Tuning a nanobody against ribonuclease VapC

The starting design is a nanobody of 124 residues that rests its CDR1 and CDR3 loops on a largely helical face of its target, ribonuclease VapC from Verrucomicrobiales. All structures and binding effects described here come from computation, and none has been observed experimentally. Residues are numbered sequentially along each chain, without an antibody numbering scheme.

Target sequence: MSFKILPDTSAWISFFRDATDETGLKLRKLIELEADIYLCGPIVTEVLQGIRHDKDYKKILKLFELPDYFVMDCEVYEYAAEIYRGCRAKGFTIRSTMDCLIAATAITQDAHLLHQDRDYESIARVFPLKIW

Starting design: QVQLQESGGGLVQPGGSLRLSCAASGRAFKYSIFGWFRQAPGKGREFVASIGSNGDETDYTDSVKGRFTISRDNAKNTMYLQMNNLKPEDTATYYCARSWPVKDDRPEDLYDHWGQGTQVTVSS

Here is the predicted structure of the unmutated complex.
């Protein structure tokens, strides 16, 4: 069975940094195995905005042409707001609206999120977010 | 806003069957979880059954397991509760309710939209 994988911004940063951390190594392995990797708008924007050198920017832009993209609809935006509100009601403050959007996308698309961000662990305690 | 309307309630003898329907209208959320709750006279509202957005991941309170079946038709934005082998203890007003996907869908306070209710009476 092939799983849909959504590597979060943190996973891509770890991968491009050539980090020895678990998350970056997992992403490298997924790419080498030609796993079913997806992107979504917030991840692409966050990764690209952090690239300082035009040569690196162009390389990453080209790489990001390969995966298919999850597209968000109106209900996903509303669900992202509920993720924030539901986490807050349980005592978890999610620091980034983008994390809520990414989590809502992963859940509604039945994808596994690869990440290195504690906020997603908090979301997964309340909502059915699958972690890779 | 989402509006929910129950139907299918009525009077039935013990051992009989009823099928409840819950039609969603207005802006229906395709990722919704639906639940059935019931309230007997003089009692609080209690969880009966729930169903996830894809029609899988069902849950039931213990007293109805094996007798009640929840289902949904996403093309029609309609949820159903098939109630078999009905007992006098099942007599209650039945409410359908809607929530976003959550891990624990039994607490009634997680549901943000409710129907008006339909009466089910099991009596000889």
């Amino acid at each position: 069975m092939s799983f849909k994988i959504l590597p979060d911004t943190s996973a891509w940063i770890s991968f491009f940094r050539d980090a020895t951390d678990e998350t970056g190594l997992k992403l490298r392995k997924l790419i080498e195995l030609e796993a079913d990797i997806y992107l979504c708008g917030p991840i692409v924007t966050e990764v690209l905005q952090g690239i300082r050198h035009d040569k690196d920017y162009k390389k990453i832009l080209k790489l990001f042409e390969l995966p298919d993209y999850f597209v968000m609809d109106c209900e996903v935006y509303e669900y992202a707001a509920e993720i924030y509100r539901g986490c807050r009601a349980k005592g978890f403050t999610i620091r980034s609206t983008m994390d809520c959007l990414i989590a809502a996308t992963a859940i509604t698309q039945d994808a596994h999120l690869l990440h290195q961000d504690r906020d997603y662990e908090s979301i997964a305690r309340v909502f059915p977010l699958k972690i890779w | 806003q989402v509006q929910l309307q129950e139907s299918g309630g009525g009077l039935v003898q013990p051992g009989g069957s009823l099928r409840l329907s819950c039609a969603a209208s207005g802006r229906a959320f395709k990722y919704s979880i639906f639940g059935w709750f019931r309230q007997a006279p003089g009692k609080g509202r209690e969880f009966v059954a729930s169903i996830g957005s894809n029609g899988d991941e069902t849950d039931y309170t213990d007293s109805v397991k094996g007798r009640f079946t929840i289902s949904r038709d996403n093309a029609k934005n309609t949820m159903y509760l098939q109630m078999n082998n009905l007992k006098p203890e099942d007599t209650a007003t039945y409410y359908c309710a809607r929530s976003w996907p959550v891990k624990d869908d039994r607490p009634e306070d997680l549901y943000d939209h409710w129907g008006q209710g339909t009466q089910v009476t099991v009596s000889s």

CDR1 faces an acidic stretch of the target. Binder R27 forms a salt bridge with target E78, and binder K30 forms another with target D73. Binder Y31 hydrogen bonds to that same aspartate and lies against target E75, V76 and T108.

CDR3 covers a more aromatic patch. Binder W100 spreads over target E75, E78, Y79 and E82. Binder P101 meets target Y79 and P128, with a hydrogen bond from its backbone to the tyrosine. Binder V102 and K103 both lean on target F127, and K103 also hydrogen bonds to the target backbone at A124 and V126. Each mutant is made from the running best, which at first is this starting design.

The K30L mutant is predicted to associate with the target far less readily than the running best. Leucine lacks the positive charge that pairs the lysine with target D73, and the mutant cannot be placed reliably on the target. The starting design may depend on this salt bridge to hold its position. The mutation is dropped.

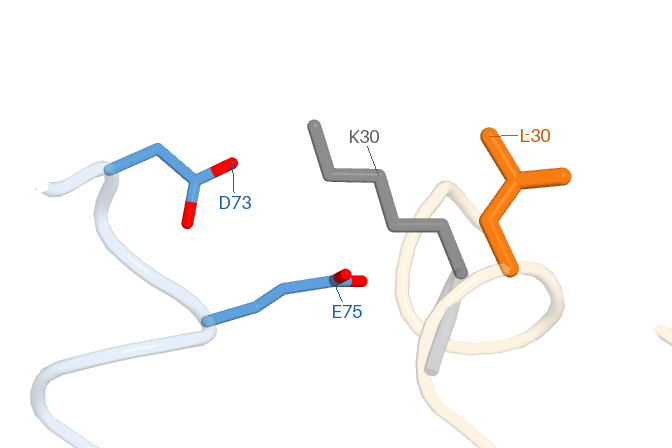
K30L is overlaid on the earlier design's pose, with the old side chain in gray, the new one in orange, and target D73 and E75 in blue. The close-ups each come from a single predicted structure, whose polar contacts are dashed; only those that persist from model to model count as bonds in the text.

With R27V+P101T, the predicted affinity of the binder for the target falls sharply. The pair removes both the arginine that bridges to target E78 and the rigid proline ring beside target Y79 and P128, and no dependable binding geometry emerges. Either loss could be responsible, and neither mutation is kept.

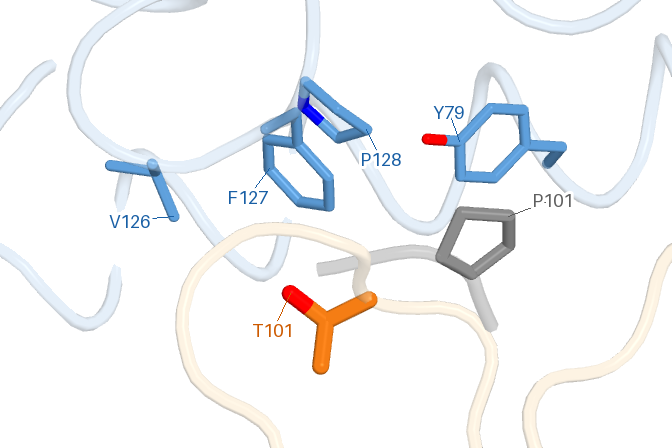
P101T is overlaid on the earlier design's pose near target Y79, V126, F127 and P128.

According to the structural model, D105R increases binding to the target. Neither side chain at this CDR3 position makes lasting contact with VapC, so the contacts do not explain the gain. One possibility is that exchanging a negative charge for a positive one suits the acidic site at a distance. The mutant becomes the running best.

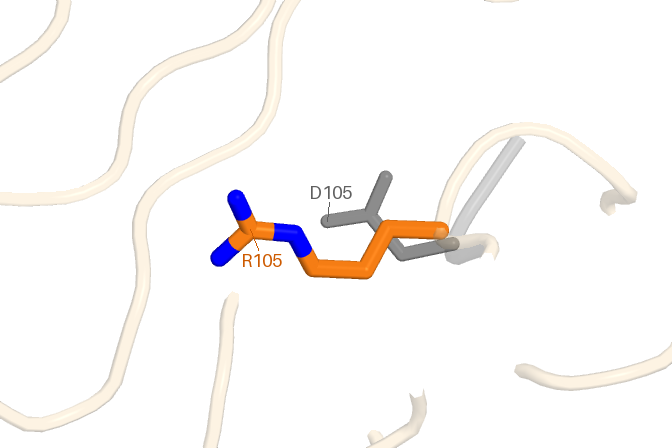
D105R is shown with no target residue near enough to draw.

In the V102Y mutant, predicted recognition of the target is improved over the running best. Valine reaches only target F127, whereas tyrosine lies against E82, G86, V126 and F127 and hydrogen bonds to E82. A large ring with a polar tip seems well matched to a nonpolar patch bordered by a carboxylate. V102Y is carried forward with D105R.

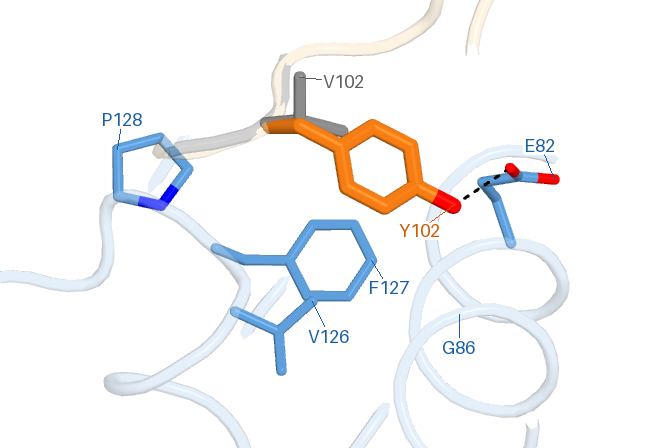
V102Y is shown among target E82, G86, V126, F127 and P128.

Made on this new background, the K30L mutant is predicted to associate about as readily as the running best. The salt bridge to target D73 is lost, and leucine only grazes target D73 and E75. The contrast with the earlier K30L result suggests that the altered CDR3 makes the binder less reliant on this bridge. The cost of a mutation can thus depend on the rest of the sequence. Lysine stays.

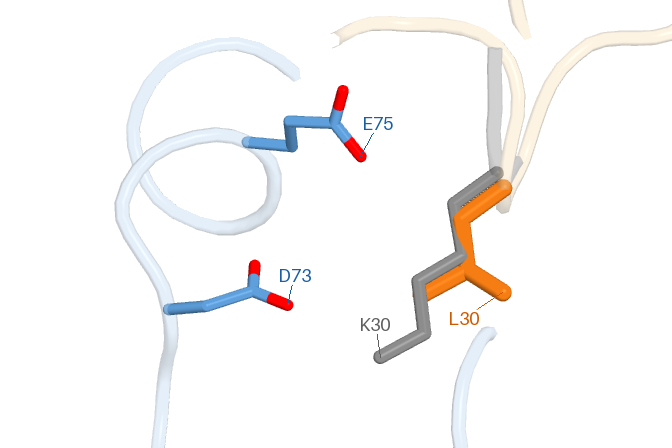
K30L is shown beside target D73 and E75.

With S99G, the computed affinity stays about where it was. Neither serine nor glycine at this CDR3 position engages the target steadily, and any backbone freedom that glycine adds has no evident effect. The running best is unchanged.

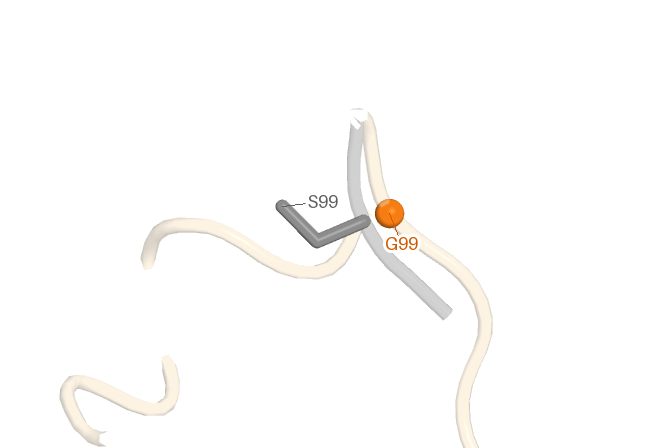
S99G is shown with no target residue within drawing range.

According to the structural model, Y102G greatly decreases binding. Glycine has no side chain to hydrogen bond with target E82 or to cover G86, V126 and F127, and the mutant finds no well-defined position on the target. Losing that surface, perhaps together with a loosening of the loop, is the likely cause. Tyrosine is retained.

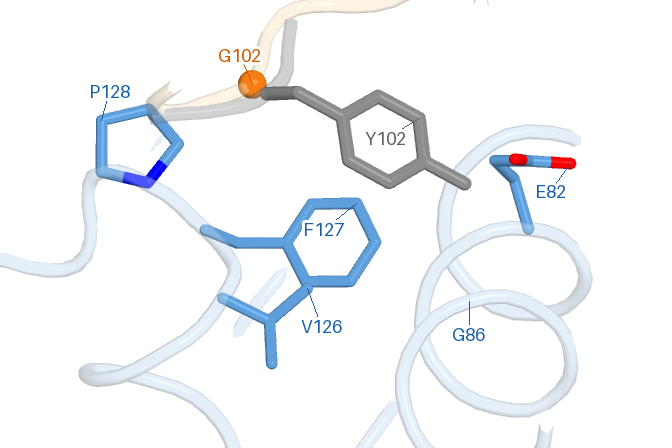
Y102G is shown with target E82, G86, V126, F127 and P128.

In the Y102F mutant, modelled recognition of the target is poorer than in the running best. Phenylalanine still rests against target E82, V126 and F127, but the hydrogen bond to E82 and the contact with G86 disappear. Because the side chains differ only by a hydroxyl, the comparison suggests that this group contributes beyond the ring itself. The mutant is set aside.

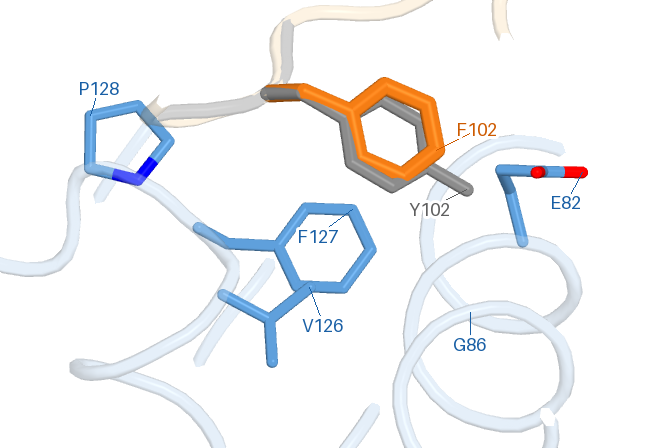
Y102F is shown against target E82, G86, V126, F127 and P128.

The F29L+Y31D mutant is expected to associate far less readily than the running best, and its placement on the target is uncertain. Before mutation, binder F29 only brushes target E75, while binder Y31 lies across target D73, E75, V76 and T108. Aspartate would remove that broad contact and bring a negative charge close to the target's carboxylates. Y31D is therefore the likelier cause, although the pair does not isolate it. Both mutations are discarded.

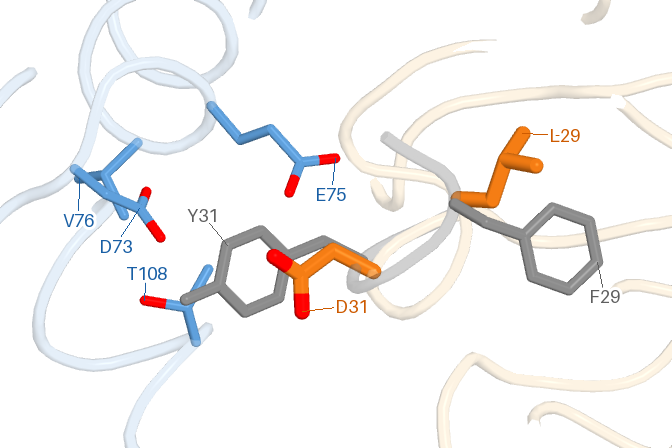
F29L+Y31D is overlaid on the earlier design's pose with target D73, E75, V76 and T108.

With R27Y, the predicted affinity falls. Tyrosine settles against target E75, but the arginine's salt bridge to target E78 is gone. On this acidic surface, contact from a neutral ring appears to be a poor exchange for a complementary charge. Arginine stays.

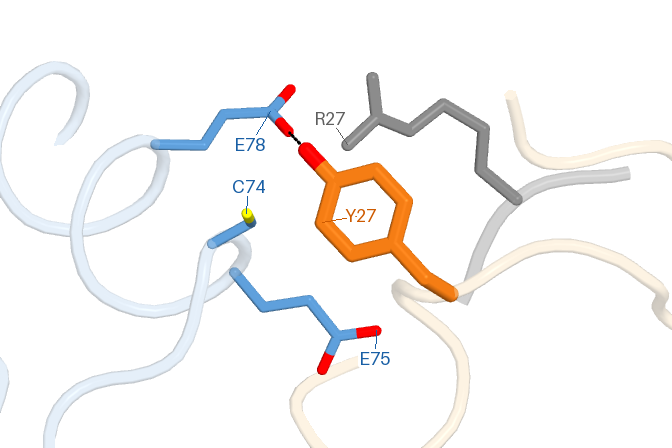
R27Y is shown near target C74, E75 and E78.

According to the structural model, A28L+Y102R decreases binding. Leucine makes fuller contact with target E75 than alanine does. Arginine forms a salt bridge with target E82 and still meets F127, but gives up the tyrosine's contacts with G86 and V126. Elsewhere, binder K103 gains contact with target V126, while binder K30 loses its bridge to target D73. These shifts cannot be weighed separately from this mutant alone, and the pair is not kept.

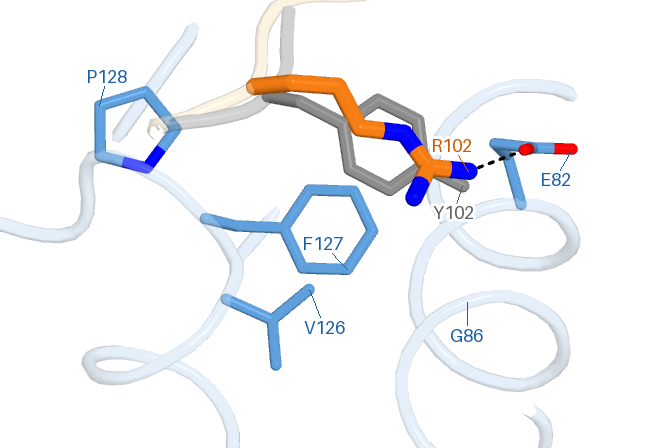
Y102R is shown among target E82, G86, V126, F127 and P128.

In the P101L+K103Y mutant, predicted recognition is poorer than in the running best. The binder's backbone keeps its hydrogen bonds to target Y79 and V126, and the new residues still lie against target Y79 and F127. However, leucine lacks the proline's contact with target P128, and tyrosine lacks the lysine's hydrogen bond to the backbone of target A124. Either difference may matter, so the result cannot be assigned to one mutation. Neither is carried forward.

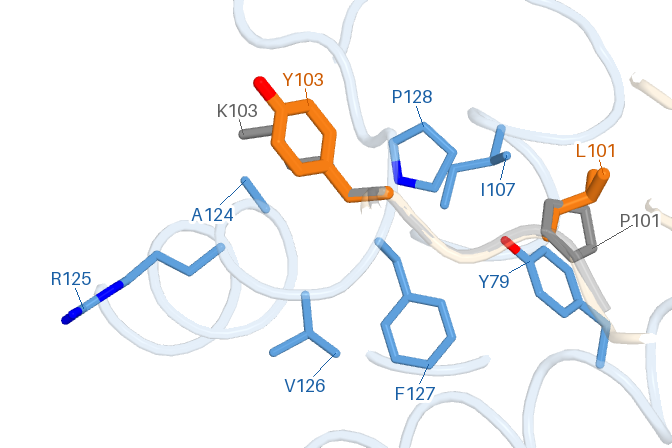
P101L+K103Y is shown with target Y79, I107, A124, R125, V126, F127 and P128.

The single Y102R mutant is predicted to associate less readily than the running best. Arginine again pairs with target E82 and touches F127 without covering G86 or V126. Y102R is thus unfavorable in the model even without A28L, probably because a flexible charged chain cannot replace the fit of the ring. A new salt bridge need not be a net gain, and tyrosine remains.

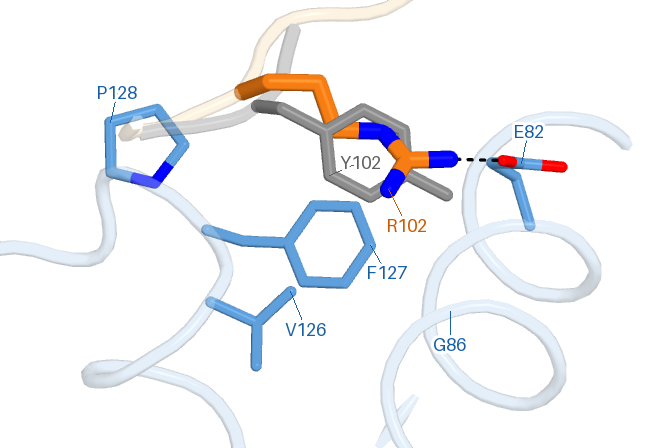
Y102R is shown beside target E82, G86, V126, F127 and P128.

With F29L+P107A, the computed affinity rises. Leucine, like the phenylalanine before it, only skims target E75, and binder position 107 has no persistent target contact as either proline or alanine. The contacts offer no explanation. A change in how the loops settle is possible, but neither mutation can take the credit alone. Both enter the running best.

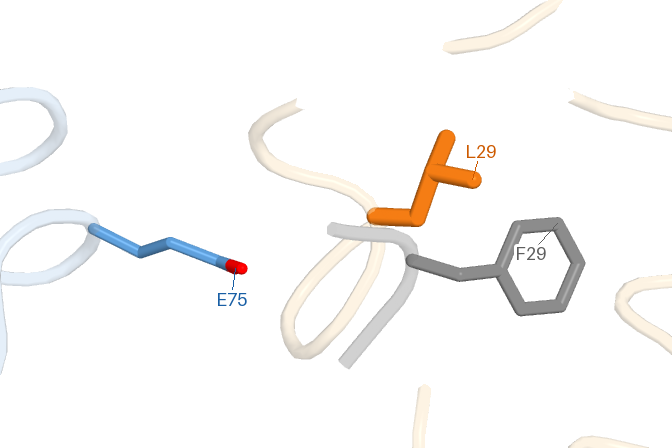
F29L is shown next to target E75.

According to the structural model, D56G leaves binding essentially unaffected. This CDR2 position stays out of regular contact with the target before and after mutation. Removing a negative charge from the binder evidently does not always help, even against an acidic site. The mutation is not adopted.

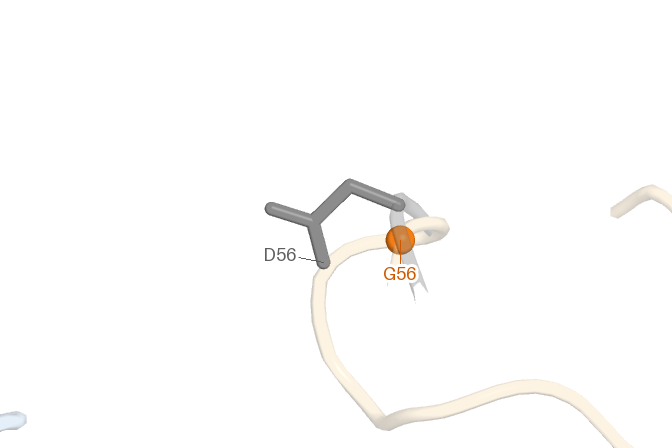
D56G is shown with no target residue close enough to include.

In the P101F mutant, predicted recognition is far poorer than in the running best. Proline sits against target Y79 and hydrogen bonds to it through the backbone, whereas the mutant yields no trustworthy arrangement of the complex. Phenylalanine is bulkier and leaves the backbone less constrained, so it may crowd the site or disturb the shape of CDR3. Proline is retained.

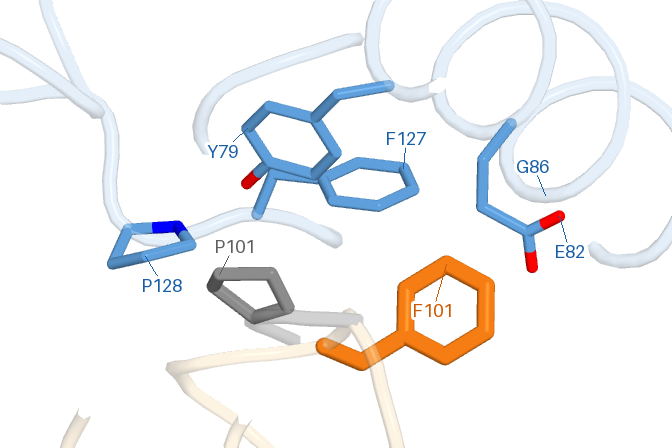
P101F is overlaid on the earlier design's pose with target Y79, E82, G86, F127 and P128.

The R27N+Y102L mutant is expected to associate less readily than the running best. Asparagine loses the bridge to target E78 and finds no stable partner, while leucine keeps only target F127 from the tyrosine's contacts. Elsewhere, binder K103 meets target V126, binder D109 forms a salt bridge with target K90, and binder L110 rests against that same lysine. These additions apparently fail to offset the combined losses, and the pair is dropped.

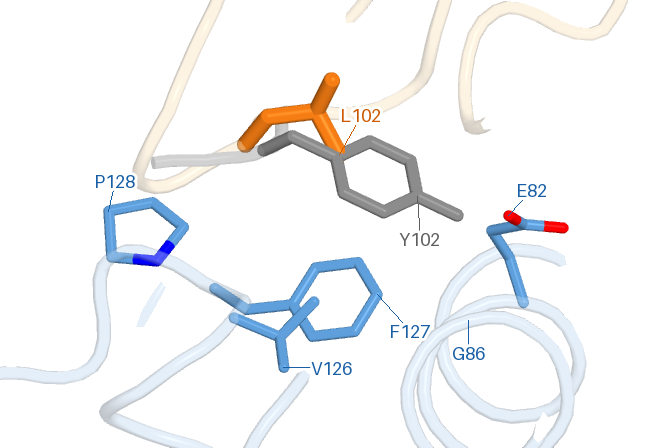
Y102L is shown with target E82, G86, V126, F127 and P128.

The best design overall is F29L+V102Y+D105R+P107A. It is predicted to bind far better than the starting design, and its interface is modelled with confidence.

Final design: QVQLQESGGGLVQPGGSLRLSCAASGRALKYSIFGWFRQAPGKGREFVASIGSNGDETDYTDSVKGRFTISRDNAKNTMYLQMNNLKPEDTATYYCARSWPYKDRRAEDLYDHWGQGTQVTVSS

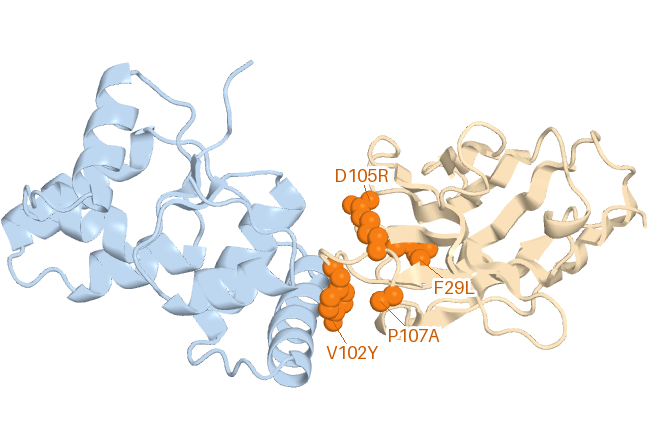
The whole final complex is shown with the target in pale blue, the binder in pale orange, and the side chains that differ from the start as orange spheres.

Against this face of VapC, the predictions favor a CDR1 that answers the acidic stretch with positive charge and an aromatic ring. Binder position 27 does best as arginine, paired with target E78, and position 31 as tyrosine, spread over target D73, E75, V76 and T108. Binder K30 bridges to target D73 and is worth keeping, although the improved CDR3 appears to make it dispensable.

In CDR3, the predictions favor proline at 101 against target Y79, tyrosine at 102, and lysine at 103 along the target backbone at A124 and V126. The evidence is clearest at 102, where the ring covers target V126 and F127 and the hydroxyl reaches E82. It is weaker for binder K103, which is changed only in a pair, and binder W100 lies over target E78, Y79 and E82 but is never varied. At or beyond the edge of the interface, the predictions also favor D105R and the F29L+P107A pair, for reasons the contacts leave open. They argue against a neutral residue at binder position 27, a bulky replacement for proline at 101, giving up either the ring or the hydroxyl at 102, and probably an acidic residue at 31.